# A minibinder for an actinomycete tRNA adenosine deaminase-associated protein

The starting design was a helical minibinder of 69 residues, set against a tRNA adenosine deaminase-associated protein from Actinomycetes.

Target sequence: MTPPPDDGSTLRQSFAVRVSRLEDRWHCELLAADADDELPALERALGEPGSAGWPGPFVVVVDSRLYFVVLRHGPGGMVRALISDATFQEWVLAAEVVERYGIAVETGTTVDDAFDEDGQGWPGGDLEVFADAGMPAEELARLLDSDELWADEMVLRIAERLGFADELRAVAAP

Starting binder: SPLSNEEVIDIAREYIENGTKGKEEQFEKFELMSDKQFDLLLDVLEEEGTPKQYRKISRVLFLIGKERQ

Structure prediction before any mutation:
């Protein structure tokens, strides 16, 4: 008996969700906006601070299994952003995120530069985005450094760590 | 394209095994691929390689495609 194919992901390869926790229950809502839309549409999907309980709301966007973006309200009405791999800065959403949030990218944009890289991912933005919810920046950084996880799998691992994996699977299954 | 589909698969498998060893020769091979052959290369990497390898090559192929425009 041969093993099943390695593409046994339990989630869609691209999706965007809004995560909330109200009355001690997690909720996930699939968003109409996704990685093909403008960043402001995704920021608007976040809604008002406090409208989704604590620690939500989050907006989580996965682009083609390659990288993901998290948006969350921060102090003073600021939006906090994390990108799992800023080396994707030539993709539309990633470009907008790195520019909007001033994320430093250490790789070049030429073919030769990309070819010279050792393939290391480069998380950008706010690694503390889930720290108060129970996932410290060091733990998140180790997850993002994995050679073996696709972006959707990383998001599922985060959902498991924080407690909303079942809710996420319910809306973002293939 | 001067490359057959079988040659594209062989190039993919060589990369999976050896990484960017012989970078100049590998770059020349990627440059010869059609857009359909990029898809085939990525299919092999998705099936047989690691997500890290897929992500790197996906970025390389994206940049090559951008330069063709």
């Amino acid at each position: 008996m041969t093993p099943p194919p390695d593409d046994g992901s339990t989630l869609r390869q691209s999706f965007a969700v809004r995560v909330s926790r109200l009355e001690d229950r997690w909720h996930c809502e699939l968003l109409a906006a996704d990685a093909d839309d403008e960043l402001p549409a995704l920021e608007r999907a976040l809604g008002e601070p406090g409208s989704a309980g604590w620690p939500g709301p989050f907006v989580v966007v996965v682009d083609s299994r390659l990288y993901f973006v998290v948006l969350r309200h921060g102090p003073g009405g600021m939006v906090r952003a994390l990108i799992s791999d800023a080396t994707f800065q030539e993709w539309v959403l990633a470009a907008e995120v790195v520019e909007r949030y001033g994320i430093a990218v250490e790789t070049g944009t030429t073919v030769d530069d990309a070819f010279d890289e050792d393939g290391q991912g480069w998380p950008g933005g706010d690694l503390e985005v889930f720290a108060d919810a129970g996932m410290p920046a060091e733990e998140l950084a180790r997850l993002l450094d994995s050679d073996e996880l696709w972006a959707d799998e990383m998001v599922l691992r985060i959902a498991e760590r924080l407690g909303f994996a079942d809710e996420l699977r319910a809306v973002a299954a293939p | 394209s001067p490359l057959s589909n079988e040659e594209v698969i062989d190039i993919a498998r060589e990369y999976i095994e050896n990484g960017t060893k012989g970078k100049e020769e590998q770059f020349e091979k990627f440059e010869l691929m059609s857009d359909k052959q990029f898809d085939l290369l990525l299919d092999v990497l998705e099936e047989e390689g690691t997500p890290k390898q897929y992500r790197k090559i996906s970025r390389v192929l994206f940049l090559i495609g951008k330069e063709r425009q």

The binder's helix 4 ran across the target, from Asp147 and Trp150 past Leu66 and Phe88 to Glu90 and Val111. Helix 2 and the preceding loop gathered around Phe115, an aromatic residue in a target loop. All structures and binding effects described here are model predictions, and experiments might show something different.

## 1. F30M

Introducing F30M into helix 2 raised predicted affinity sharply. The binder's Phe30 had rested against target Phe115, whereas methionine made no lasting contact. The binder repositioned: Lys23 switched its salt bridge from target Asp116 to Asp112, while Lys52 and Lys56 gained bridges to target Asp145 and Asp118, respectively. Replacing a rigid ring with a flexible chain may have allowed a better fit. This design became the incumbent.

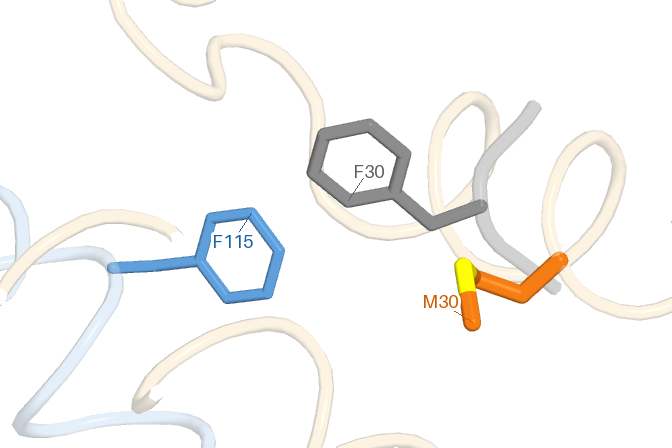
F30M beside target Phe115, with the old side chain gray, the new one orange and the target blue. Each close-up shows one of several predicted models, with close polar atoms joined by dashes; the description keeps to bonds found in a majority of the models.

## 2. E31Y

The neighboring helix 2 mutation, E31Y, was predicted to be deleterious. Glutamate had made no consistent contact, and tyrosine only grazed target Val111. As the binder moved, its Tyr15 and Thr20 reached target Phe115, but its Lys23 and Gln26 left that ring, and the bridge to target Asp112 broke. The losses apparently outweighed the gains, and the incumbent stayed.

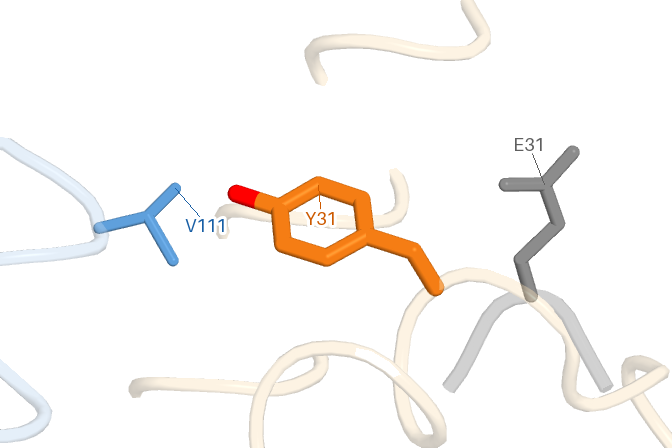
E31Y with target Val111.

## 3. S58I

With S58I in helix 4, the predicted effect was positive. Serine had no stable partner on the target, but isoleucine reached Leu66 in a target strand, plausibly burying nonpolar surface. The binder also resettled, bringing its Thr20 and Phe27 against target Phe115 while giving up bridges to target Asp112 and Asp145. S58I joined F30M in the incumbent.

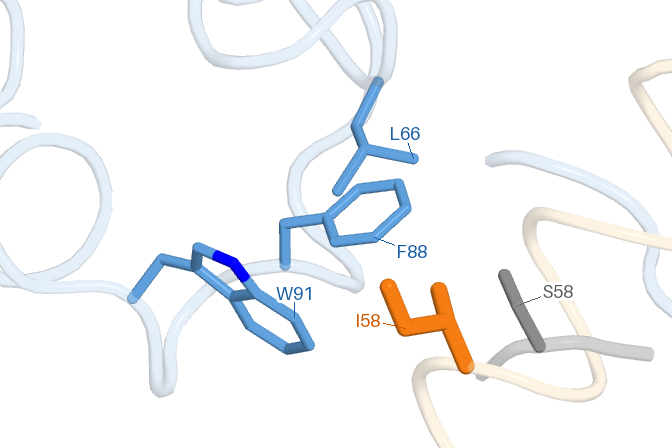
S58I among target Leu66, Phe88 and Trp91.

## 4. E46D

E46D, in helix 3, left predicted affinity essentially unchanged. Glutamate had skimmed target Pro4, Pro5, Gln13 and Trp150, and the shorter aspartate brushed only Trp150. Such marginal contacts probably contributed little, and the mutation was not kept.

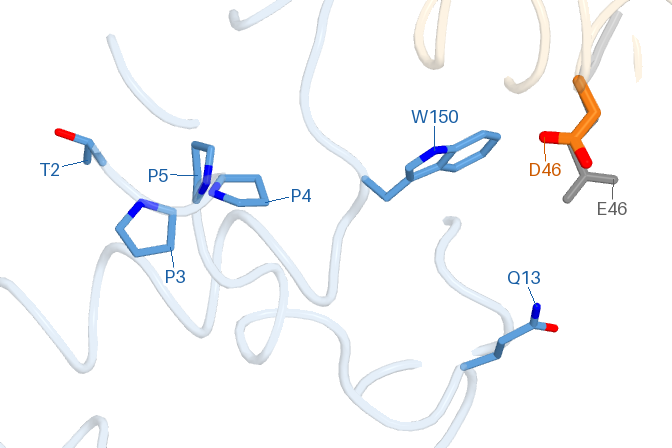
E46D with target Pro4, Pro5, Gln13 and Trp150.

## 5. F27L and K56Q

Together, F27L in helix 2 and K56Q in helix 4 were expected to help. Leucine preserved the phenylalanine's contacts with target Val111 and Phe115, though not with Asp112, which binder Lys23 now engaged. The binder's Lys56 had hydrogen-bonded to the target backbone at Phe115 and Glu117; glutamine bonded at Ala114 and Asp116 instead. A smaller hydrophobe and a neutral amide may suit this loop, but neither was tested alone. Both entered the incumbent.

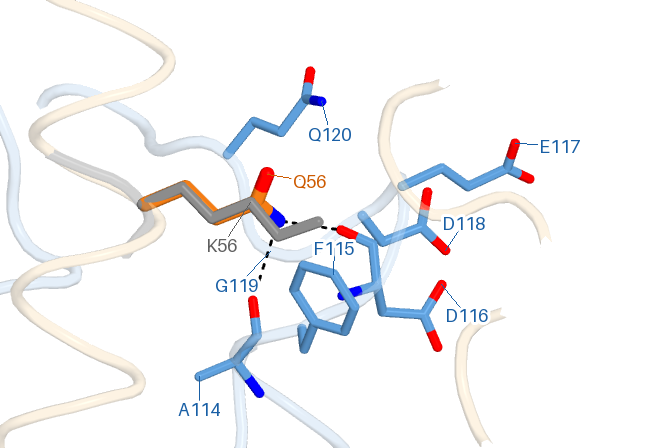
K56Q alongside target residues Ala114 through Gln120.

## 6. E46F and T50K

Pairing E46F in helix 3 with T50K in the following loop was predicted to be neutral. Both original residues had made only glancing contacts. Phenylalanine now lay against target Pro4, Pro5, Asp7 and Trp150, and lysine formed a salt bridge with target Glu148. Binder Arg55, however, lost its bridge to target Asp85, perhaps offsetting these additions. Neither mutation was retained.

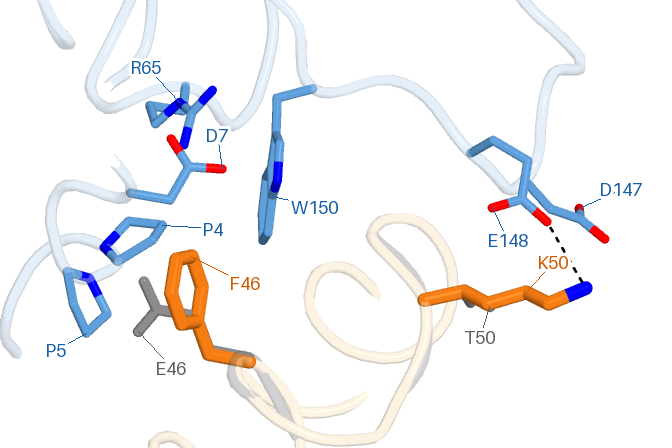
E46F and T50K with target Pro4, Pro5, Asp7, Glu148 and Trp150.

## 7. I58S

Predicted affinity fell steeply with the helix 4 reversion I58S. In the incumbent, isoleucine nestled against target Leu66 and Phe88, while serine only brushed Leu66 and Trp91. This single change isolated the value of binder Ile58 and suggested that a small polar side chain covers this hydrophobic patch poorly. Isoleucine stayed.

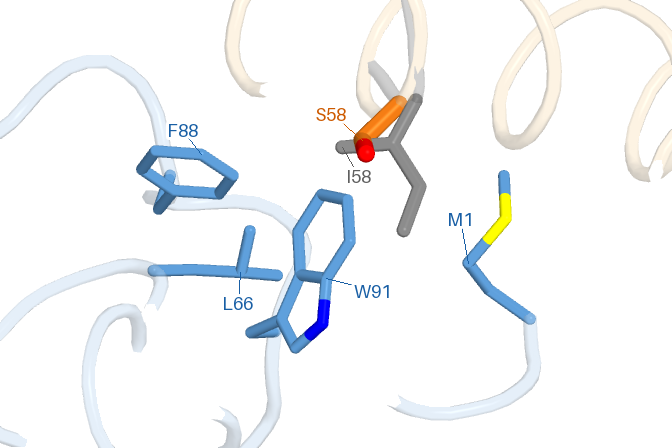
I58S with target Leu66, Phe88 and Trp91.

## 8. K23S and D43E

The design carrying K23S in helix 2 and D43E in helix 3 had about the incumbent's predicted affinity. Binder Lys23 had bridged to target Asp116 and hydrogen-bonded to the backbone of Asp112 and Phe115; serine kept just a faint contact with Phe115. Neither acid at binder position 43 engaged the target. A new hydrogen bond from binder Thr20 to the backbone of target Glu117 may have compensated. The pair was set aside.

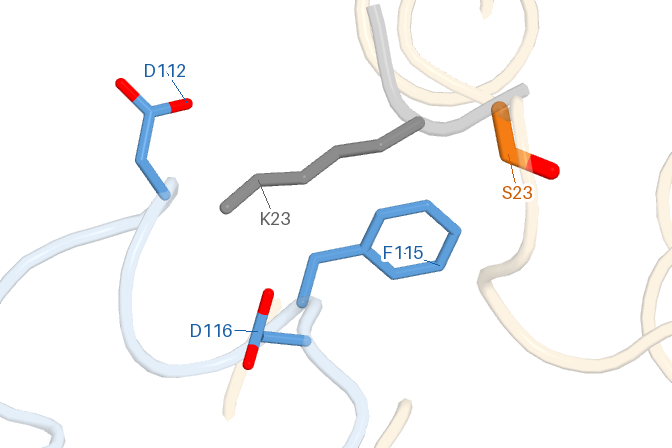
K23S with target Asp112, Phe115 and Asp116.

## 9. R55N

The predicted effect of R55N, in helix 4, was negligible. Arginine had touched target Leu66 and Phe88, bridged to Asp85 and bonded to the backbone of Ser146 and Leu149. The shorter asparagine stayed against Phe88 and hydrogen-bonded to the Leu66 backbone. The contacts do not explain why losing so much cost so little. The incumbent kept Arg55.

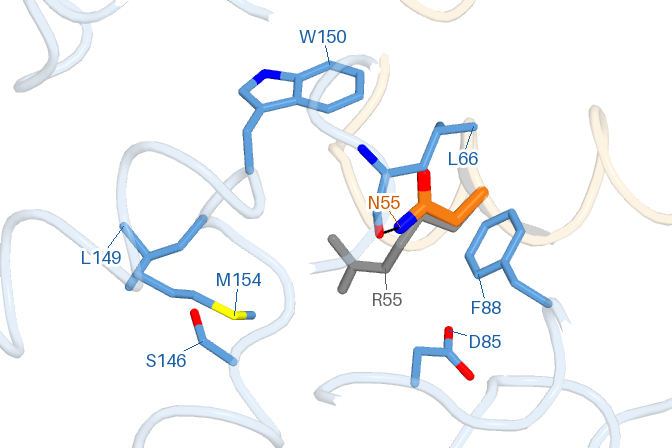
R55N with target Leu66, Asp85, Phe88, Ser146 and Leu149.

## 10. K23R and V60R

Combining K23R in helix 2 with V60R in helix 4 was expected to hurt. Binder Arg23 lost the lysine's hold on target Asp112, Phe115 and Asp116. Binder Arg60, like valine, met target Ala114 and Phe115, and it added a hydrogen bond to the Val111 backbone, but binder Leu27 lost contact with Val111. A long, charged side chain may fit this nonpolar spot badly, although the pairing leaves the cause uncertain. Both were dropped.

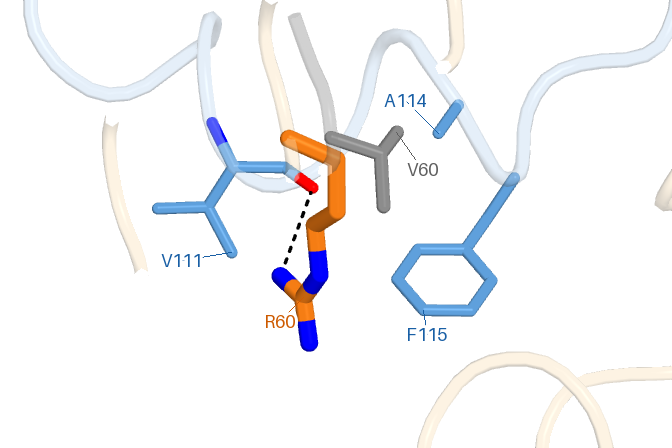
V60R with target Val111, Ala114 and Phe115.

## 11. T50S and I57F

The loop mutation T50S, together with I57F in helix 4, had a strongly negative predicted effect. Serine, like threonine, only skimmed target Asp147 and Glu148. Phenylalanine took over the isoleucine's contact with target Phe115, but binder Tyr15 lost that ring and binder Lys23 lost its hydrogen bond to the same residue's backbone. Crowding by the larger side chain is a plausible, unisolated cause. Despite new hydrogen bonds elsewhere, the incumbent stood.

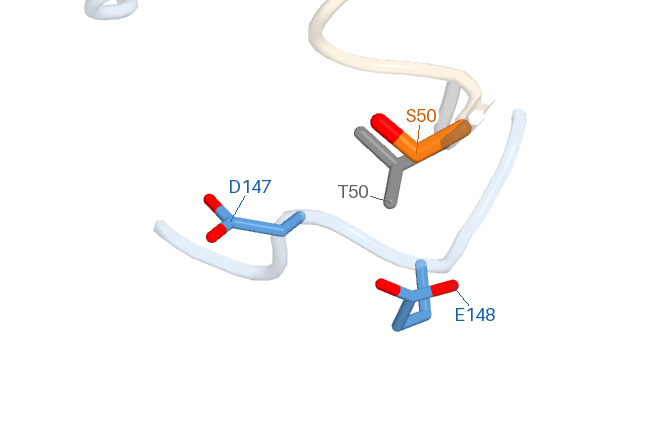
T50S with target Asp147 and Glu148.

## 12. M30L

In helix 2, M30L was predicted to be neutral. By this stage binder Met30 touched target Phe115, and leucine did likewise. Either aliphatic side chain therefore seemed adequate beside the ring, and methionine was carried forward.

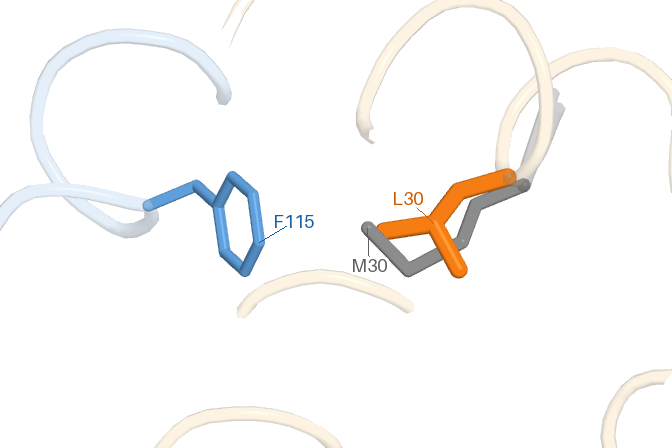
M30L with target Phe115.

## 13. F62K and E67R

Predicted affinity held level with F62K and E67R, both in helix 4. Lysine maintained the phenylalanine's contacts with target Glu90 and Trp91, and arginine met target Val111 more fully than glutamate had. Their long hydrocarbon stems may provide adequate packing here. Binder Arg55 lost its bridge to target Asp85, and the pair was not adopted.

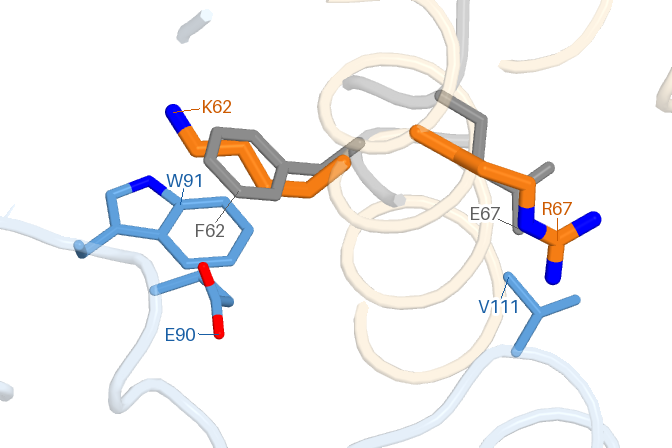
F62K and E67R with target Glu90, Trp91 and Val111.

## 14. T20N

T20N, in the loop before helix 2, was expected neither to help nor to hurt. Threonine had leaned on target Phe115 and Asp116. Asparagine gave up Asp116 but stayed against Phe115 and hydrogen-bonded to its backbone, apparently an even exchange. The incumbent retained threonine.

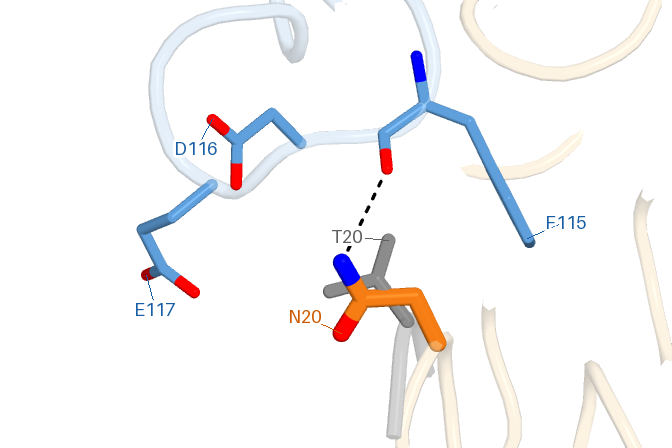
T20N with target Phe115, Asp116 and Glu117.

## 15. T20K and L27D

T20K in that same loop, combined with L27D in helix 2, was predicted to be highly deleterious. Lysine kept contact with target Phe115 and traded Asp116 for Asp118. Aspartate also remained beside Phe115, but it lost the leucine's contact with target Val111 and brought a negative charge near target Asp112. Repulsion and poorer hydrophobic packing probably contributed, although the two mutations were not separated. Neither was kept.

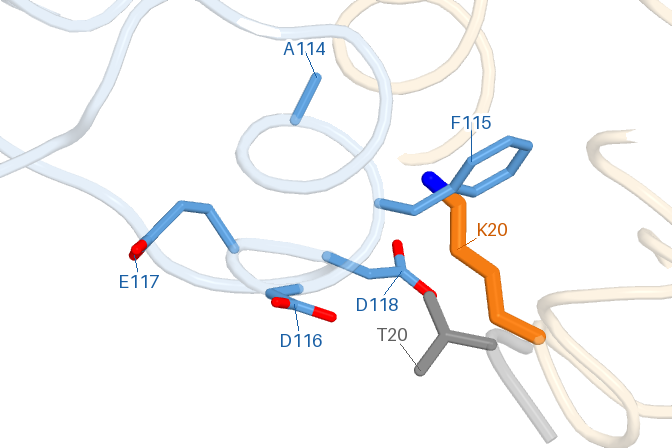
T20K alongside target residues Ala114 through Asp118.

## The resulting design and the target's preferences

Design 5, carrying F27L, F30M, K56Q and S58I, was the best overall. Its predicted affinity was far above that of the start, and its interface was modelled with confidence.

Final binder: SPLSNEEVIDIAREYIENGTKGKEEQLEKMELMSDKQFDLLLDVLEEEGTPKQYRQIIRVLFLIGKERQ

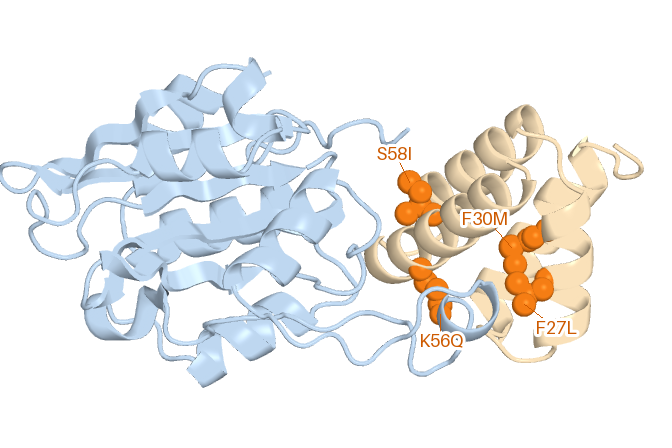
The final complex, with the target pale blue, the binder pale orange and side chains that differ from the start as orange spheres.

The predictions favor covering two hydrophobic regions of the target. At target Leu66 and Phe88, binder position 58 does much better with isoleucine than with serine. Around target Val111 and Phe115, they favor moderately sized aliphatic side chains on the binder: methionine or leucine at 30 and, on evidence from paired mutations only, Leu27, Ile57 and Val60. Binder Gln56, favored alongside Leu27, supplies hydrogen bonds to the target loop's backbone.

Extra contacts at binder positions 46 and 50 brought no net predicted gain, and the salt bridges from Lys23 and Arg55 appeared replaceable. The predictions argue against phenylalanine at binder position 30 and tyrosine at 31 and, more tentatively, against phenylalanine at 57, arginine at 60 and an acid at 27, beside the target's already acidic loop.